# Side-chain swaps in a minibinder against a DinB-like protein

The target is a DinB-like domain-containing protein from Longibacter salinarum.

Target sequence: MEQVEYLIDEVEALRTVTDTVPEPVQSGRPTDDDLSMKELYGLIAELDRHERTDWIRRARDEDTPTLSPAEATERVRRGDWNDRDLDVVLDAVQDARRDLVANLTDLDAGTWMREVEVEGESLTLFELVHRFATDDFQRLRDLGYRLHDADLSDRGEE

Starting binder: SEEERAARLKAKAVFFAKVLMVASQSDEPRDKALARFHLRKLEEISAALGGDPEIDAIIEYYRNN

In silico complex, binder last:
Amino acid sequence: MEQVEYLIDEVEALRTVTDTVPEPVQSGRPTDDDLSMKELYGLIAELDRHERTDWIRRARDEDTPTLSPAEATERVRRGDWNDRDLDVVLDAVQDARRDLVANLTDLDAGTWMREVEVEGESLTLFELVHRFATDDFQRLRDLGYRLHDADLSDRGEE
Amino acid sequence: SEEERAARLKAKAVFFAKVLMVASQSDEPRDKALARFHLRKLEEISAALGGDPEIDAIIEYYRNN
Repeated sequence: MEQVEYLIDEVEALRTVTDTVPEPVQSGRPTDDDLSMKELYGLIAELDRHERTDWIRRARDEDTPTLSPAEATERVRRGDWNDRDLDVVLDAVQDARRDLVANLTDLDAGTWMREVEVEGESLTLFELVHRFATDDFQRLRDLGYRLHDADLSDRGEE
Repeated sequence: SEEERAARLKAKAVFFAKVLMVASQSDEPRDKALARFHLRKLEEISAALGGDPEIDAIIEYYRNN
């Protein structure tokens, strides 16, 4: 689905923009409660490889499964994302998204209309995947703020 | 190389356009300010490329809301 497939190619945009930011800023959490830039990327990859992929497979294979969110943010905080090179982090994002998209390839309209339940809400598979894309947009906005703040600090950018 | 520099500028524009789109969906003043910042960055990139039709179309769309 185009809503989520775009990231496979647009990882290069993320790489190009993030490379303008010094490594300590890439790995730094603005506050103790925030994720770093690398951890925001790790969150997308973590969700794609585990929760989102599991949810798609269950939507395809089970009759109206009940899906429960896991605590991906805490796993990302306890992970080693900040210790990895940016290229390794972004390769993980790209690879996880390729795997996610592979689960959505060649689905017919009936499969897209299959229903799941999430936190008491009934969704089609199409609506579920749209929610993945919407959640990703919130991460992009967070990154935008990080870049805005870095630009204000760095002055003299040509 | 000149080709590498143009490719890097276009890649930056892709990101700035995405954030511009997301921030423009919000009525919050800080998100509007974020959108204006990213719009200005797109203007700078298009100028650096000597004018880029795809980037200029995005700029025009968001200037008119």

Every structure and every effect on binding described here comes from computation, not experiment.

## Trial 1: Leu34→Ile

What is the verdict on the binder's Leu34→Ile swap: tighter, looser or the same predicted binding?

Prediction: Looser than the starting design, which remains the current lead. Leu34, in the binder's second helix, rests against target Gly144 and Tyr145. With isoleucine, no reliable binding arrangement emerges. Isoleucine is the same size but branches closer to the backbone, so shape probably matters here.

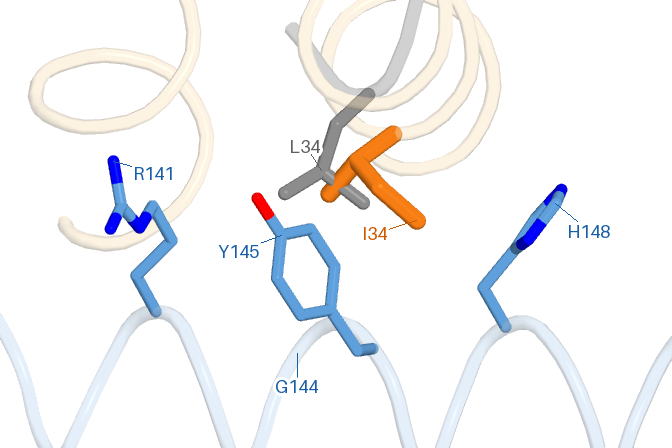
Leu34→Ile near target Arg141, Gly144, Tyr145 and His148, with the old side chain gray, the new one orange and target residues blue. Throughout, dashed lines are the polar contacts of just the one model drawn; some don't hold up in repeat predictions, and the text doesn't count them.

## Trial 2: Phe15→Leu

Is predicted binding better after Phe15→Leu, or not?

Prediction: Not better; about the same, so the swap is dropped. Phe15, in the first helix, lies on target Leu14, Val17, Leu143 and Leu147. Leucine trades Leu143 and Leu147 for Ala13 and Leu140. Binder Phe16 and Phe37 gain contacts while Ala11 and Val14 lose theirs, and these changes may roughly cancel.

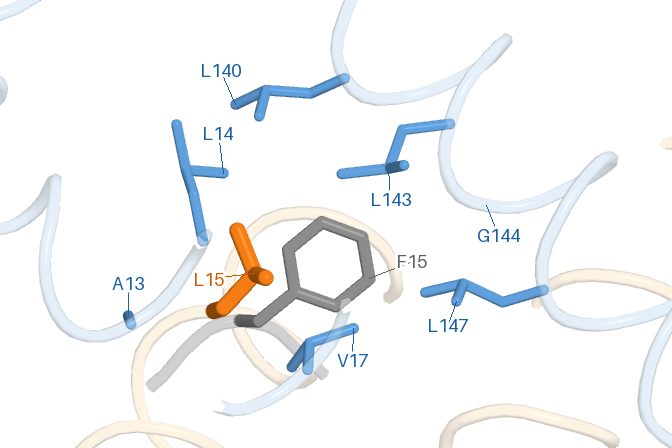
Phe15→Leu among target Ala13, Leu14, Val17, Leu140, Leu143, Gly144 and Leu147.

## Trial 3: Val22→Ile

How would you characterise the impact of Val22→Ile on the modelled bound state?

Prediction: It is greatly stabilised, and this variant becomes the current lead. Val22, in the first helix, touches target Phe137 and Arg141, whereas isoleucine touches Phe137 and Leu140. Binder Phe37 also reaches target Leu147. The extra carbon plausibly fills this hydrophobic patch more completely.

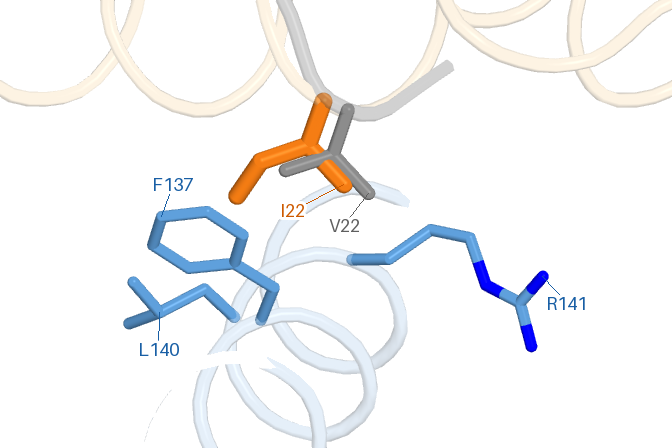
Val22→Ile beside target Phe137, Leu140 and Arg141.

## Trial 4: Arg30→Asn + Asp31→Tyr

Does Arg30→Asn + Asp31→Tyr give tighter, looser or unchanged predicted binding?

Prediction: Much looser, and both swaps are dropped. In the current lead, these second-helix residues hydrogen-bond to target Tyr145. Arg30 also leans against it, and Asp31 forms a salt bridge with target Arg141. The variant has no dependable placement on the target. Losing the salt bridge could contribute, but the swaps' effects cannot be separated.

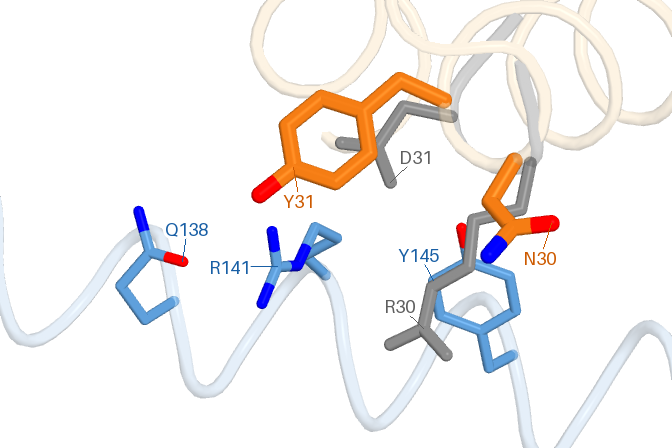
Arg30→Asn + Asp31→Tyr overlaid on the earlier design's pose, near target Gln138, Arg141 and Tyr145.

## Trial 5: Val19→Glu

Is binding expected to be better after Val19→Glu, or not?

Prediction: No, it is far worse, and valine stays. Val19, in the first helix, sits against target Gly144, and the glutamate variant finds no convincing pose. Glycine lets a neighbouring helix come very close, probably leaving little room or water for a longer, charged side chain.

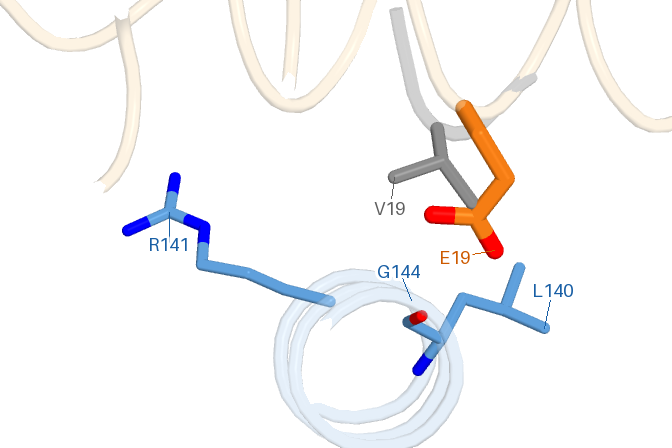
Val19→Glu facing target Leu140, Arg141 and Gly144.

## Trial 6: Arg30→Lys

What does Arg30→Lys do to the modelled bound state?

Prediction: It is essentially unaltered, and the current lead keeps arginine. Lysine preserves both the backbone hydrogen bond with target Tyr145 and the packing against it. Being long, flexible and positive as well, it appears to be an adequate substitute.

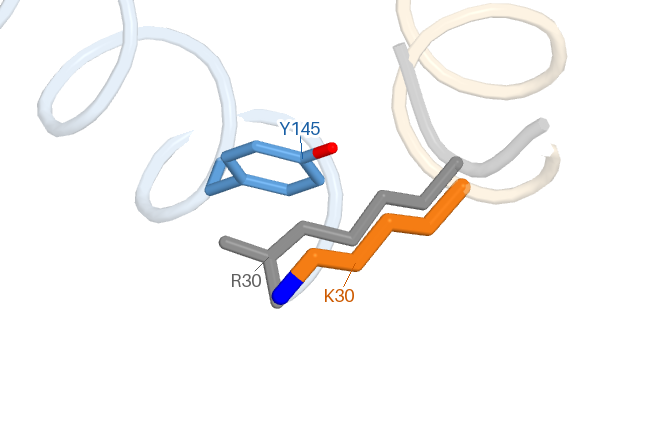
Arg30→Lys next to target Tyr145.

## Trial 7: Asp31→Trp

Give a verdict on Asp31→Trp: tighter, looser or the same predicted binding?

Prediction: Much looser, so aspartate is retained. Tryptophan cannot reproduce Asp31's salt bridge with target Arg141 and is poorly suited to its hydrogen bonding with Tyr145. The complex can no longer be modelled with confidence. This suggests a need for a small acidic residue, although lost charge and added bulk could both matter.

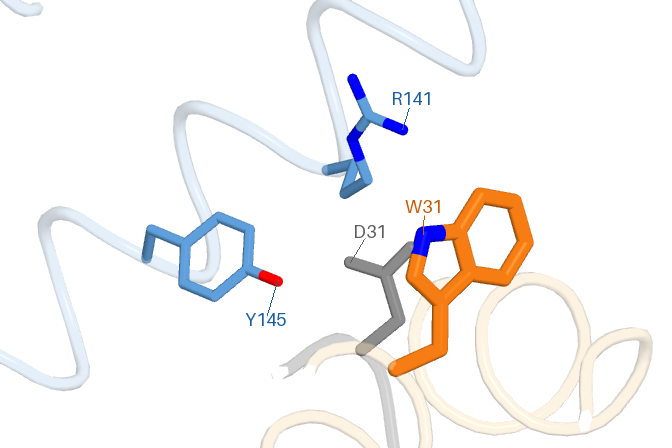
Asp31→Trp beside target Arg141 and Tyr145.

## Trial 8: Leu34→Phe

Does Leu34→Phe improve predicted binding, or not?

Prediction: It does not; binding is far worse, and the swap is discarded. Leucine fits against target Gly144 and Tyr145, while phenylalanine yields no trustworthy pose. The rigid ring may be too large for the space, despite being hydrophobic.

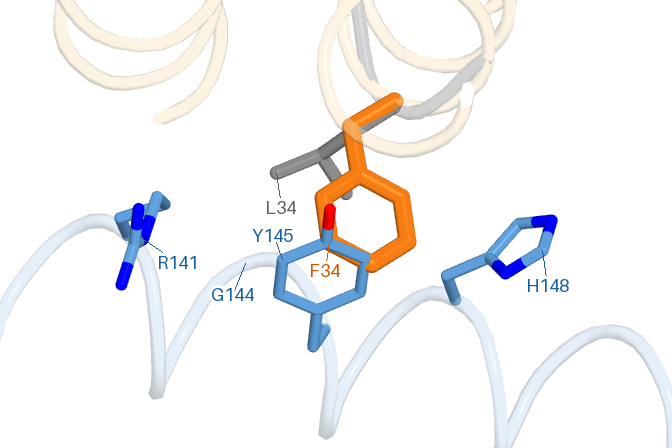
Leu34→Phe overlaid on the earlier design's pose, near target Arg141, Gly144, Tyr145 and His148.

## Trial 9: Arg30→Trp

How would you describe the effect of Arg30→Trp on the modelled bound state?

Prediction: It is destabilised, and the current lead stands. The backbone hydrogen bond with target Tyr145 survives, but the packing against that residue disappears. A broad, neutral ring seems a poor replacement for a flexible, charged chain.

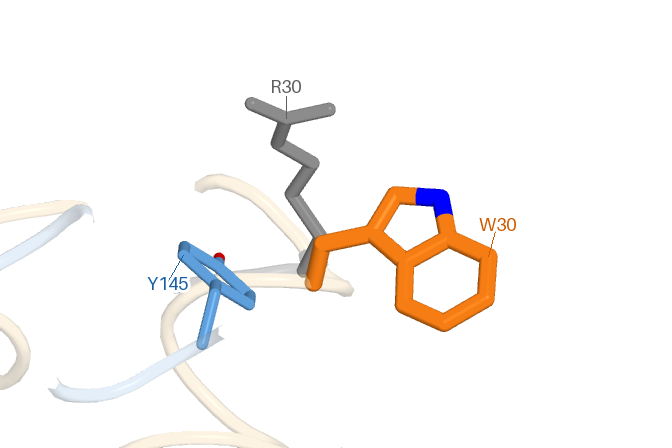
Arg30→Trp next to target Tyr145.

## Trial 10: Arg30→Ala + Lys41→Pro

Is predicted binding tighter, looser or the same with Arg30→Ala + Lys41→Pro?

Prediction: Much looser, and neither swap is kept. Arg30 normally meets target Tyr145, and Lys41, further along the second helix, forms a salt bridge with target Asp151. No credible pose remains. Alanine removes most of a side chain, while proline removes a charge and tends to disrupt helices, so either or both could be responsible.

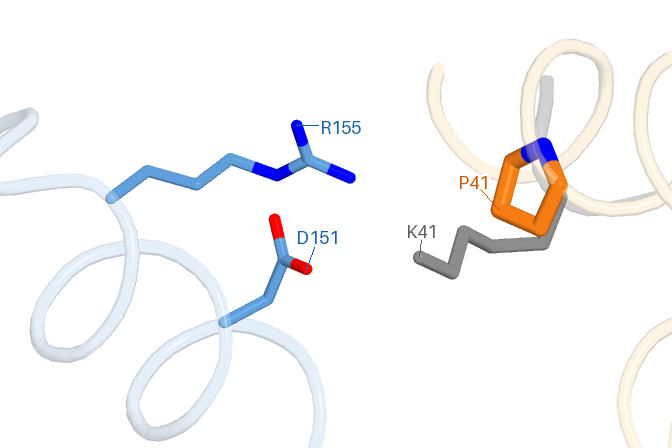
Lys41→Pro overlaid on the earlier design's pose, near target Asp151 and Arg155.

## Trial 11: Leu34→Ile

With Ile22 now in the binder, is predicted binding better after Leu34→Ile, or not?

Prediction: No, it is far worse, and leucine stays. Position 34 keeps target Tyr145 but exchanges Gly144 for His148. Binder Arg30 and Asp31 lose their backbone hydrogen bonds with Tyr145. The altered branching apparently disturbs how this end of the helix sits on the target.

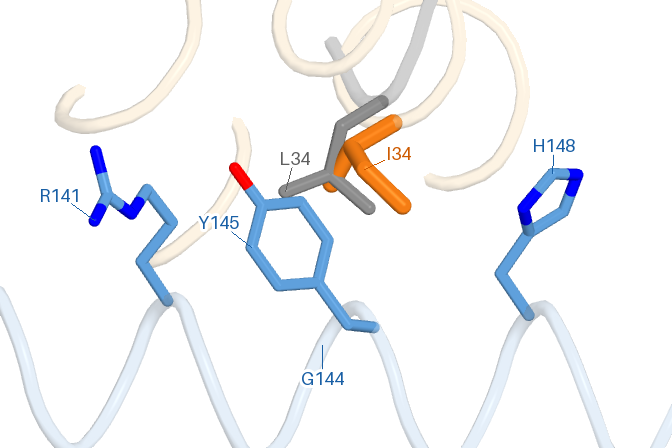
Leu34→Ile among target Arg141, Gly144, Tyr145 and His148.

## Trial 12: Phe15→Trp

What is the impact of Phe15→Trp on the modelled bound state?

Prediction: It is strongly destabilised, so phenylalanine remains. In the current lead, Phe15 nestles among target Leu14, Val17, Leu143, Gly144 and Leu147. With tryptophan, the binder's position becomes uncertain. Since the smaller leucine was tolerated, the likeliest explanation is that tryptophan overfills the site.

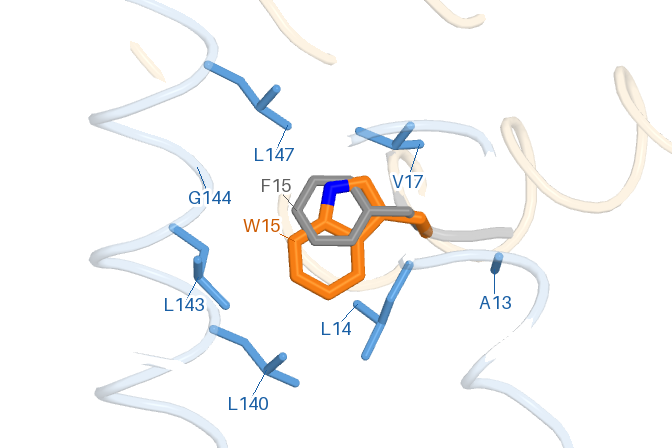
Phe15→Trp among target Ala13, Leu14, Val17, Leu140, Leu143, Gly144 and Leu147.

## Trial 13: Arg30→Leu

What is the verdict on Arg30→Leu: tighter, looser or the same predicted binding?

Prediction: Looser, and the swap is set aside. Leucine keeps the backbone hydrogen bond and the packing with target Tyr145, so the contacts do not explain the decline. Comparison with lysine suggests that length or positive charge matters.

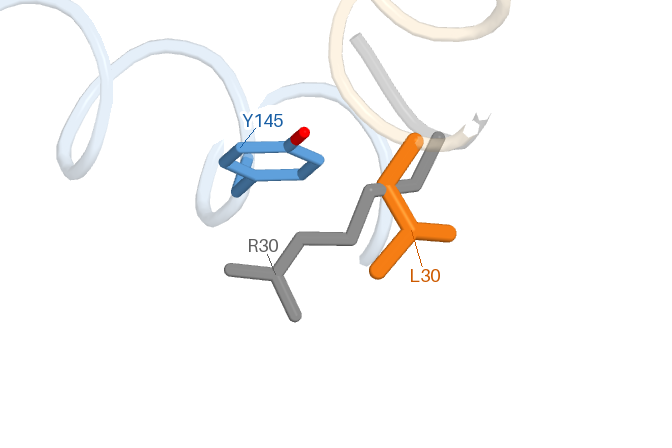
Arg30→Leu next to target Tyr145.

## Trial 14: Phe37→Lys

Is binding expected to be better after Phe37→Lys, or not?

Prediction: Better, yes, and the variant becomes the current lead. Phe37, in the second helix, touches target Leu147, His148 and Asp151; lysine touches only His148. Binder Leu34 loses contact with target Gly144, but binder Arg40 is no longer close to the like-charged target Arg155. Reduced repulsion may help, and lysine may suit this partly polar surface better than an aromatic ring.

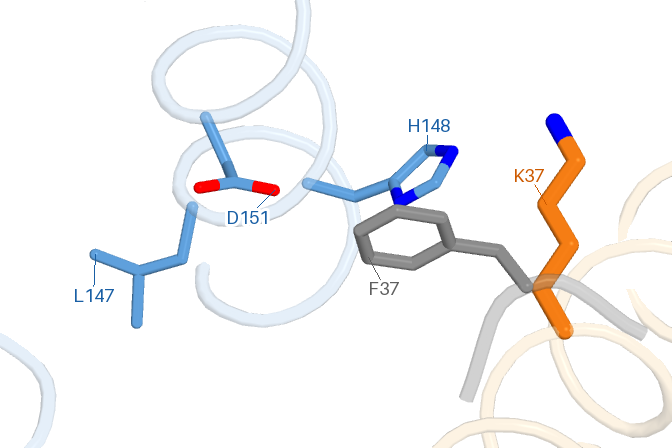
Phe37→Lys near target Leu147, His148 and Asp151.

## Trial 15: Leu34→Arg

How would you characterise the effect of Leu34→Arg on the modelled bound state?

Prediction: It is strongly destabilised, and the current lead is unchanged. Arginine keeps leucine's contact with target Tyr145 and adds a salt bridge to Asp149, but the binder shifts. Binder Lys12 pairs with target Asp151, and Phe16 meets target Leu147 and His148. Meanwhile, binder Val14 leaves target Glu10 and Ala13, and Phe15 leaves Leu143. The new contacts apparently cannot make up for the disturbed fit.

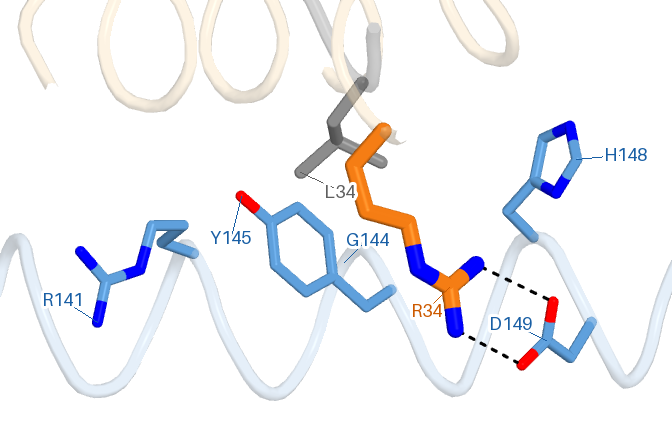
Leu34→Arg among target Arg141, Gly144, Tyr145, His148 and Asp149.

## Trial 16: Phe16→Tyr + Glu44→Tyr

Does Phe16→Tyr + Glu44→Tyr give tighter, looser or unchanged predicted binding?

Prediction: Tighter, and both swaps enter the current lead. Position 16, in the first helix, only grazes target Val17 before and after. Position 44, in the second, makes no consistent target contact either way. Binder Lys41 gains a hydrogen bond to target His148, so the benefit may be indirect, and neither swap can be credited alone.

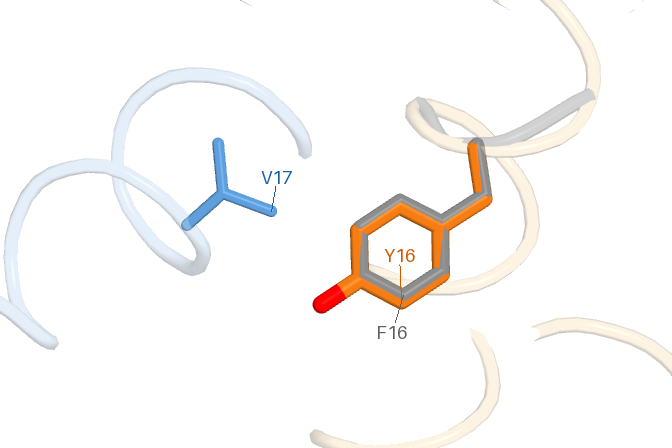
Phe16→Tyr near target Val17.

## Trial 17: Lys41→Ile

Does Lys41→Ile improve predicted binding, or not?

Prediction: No, it is far worse, and lysine is kept. Lys41 hydrogen-bonds to target His148 and forms a salt bridge with Asp151. Isoleucine's side chain can do neither, and the variant lacks a well-defined pose. A long, positive side chain appears important here.

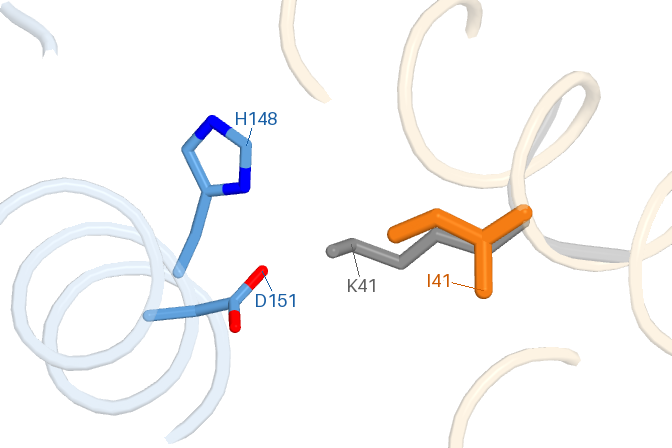
Lys41→Ile overlaid on the earlier design's pose, near target His148 and Asp151.

## Trial 18: Arg30→Val

What happens to the modelled bound state with Arg30→Val?

Prediction: It is greatly destabilised, and arginine stays. The backbone hydrogen bond with target Tyr145 persists, leaving the drop unexplained by contacts. Valine is uncharged, like leucine and tryptophan, and its low helix propensity may add to the cost.

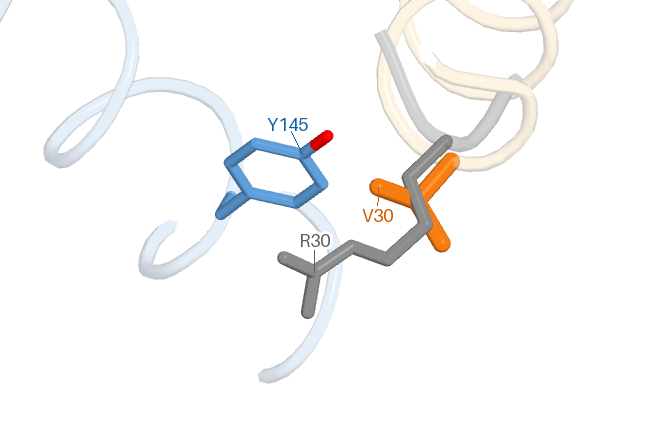
Arg30→Val next to target Tyr145.

## The resulting design

The best design overall carries Phe16→Tyr + Val22→Ile + Phe37→Lys + Glu44→Tyr. Its interface is modelled with confidence, and it is predicted to bind far better than the starting design.

Final binder: SEEERAARLKAKAVFYAKVLMIASQSDEPRDKALARKHLRKLEYISAALGGDPEIDAIIEYYRNN

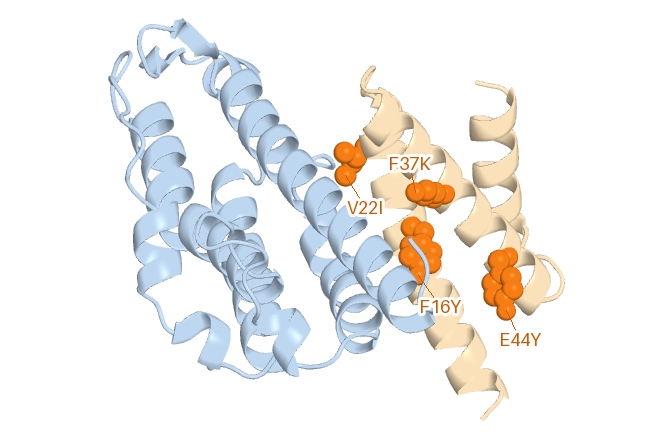
The whole final complex, with the target pale blue, the binder pale orange and side chains that differ from the start as orange spheres.

## What this target wants from a binder

On the binder's first helix, the predictions favor closely sized hydrophobic residues. Isoleucine at 22 covers target Phe137, Leu140 and Arg141. Position 15 accepts phenylalanine or leucine against the patch around target Leu14 and Val17, while valine at 19 suits the close approach to Gly144. Binder Lys18 also pairs with target Glu10, though its importance is untested.

On the second helix, they favor leucine at 34 against target Tyr145, flanked by charged residues: aspartate at 31 for target Arg141 and Tyr145, lysine at 41 for His148 and Asp151, and arginine or lysine at 30. Lysine is preferred to phenylalanine at 37, and the tyrosines at 16 and 44 are supported only as a pair.

The predictions argue against tryptophan at 15 or 31, glutamate at 19, hydrophobic replacements at 30 or 41, and isoleucine, phenylalanine or arginine at 34, where even a new salt bridge does not appear to repay a disturbed fit.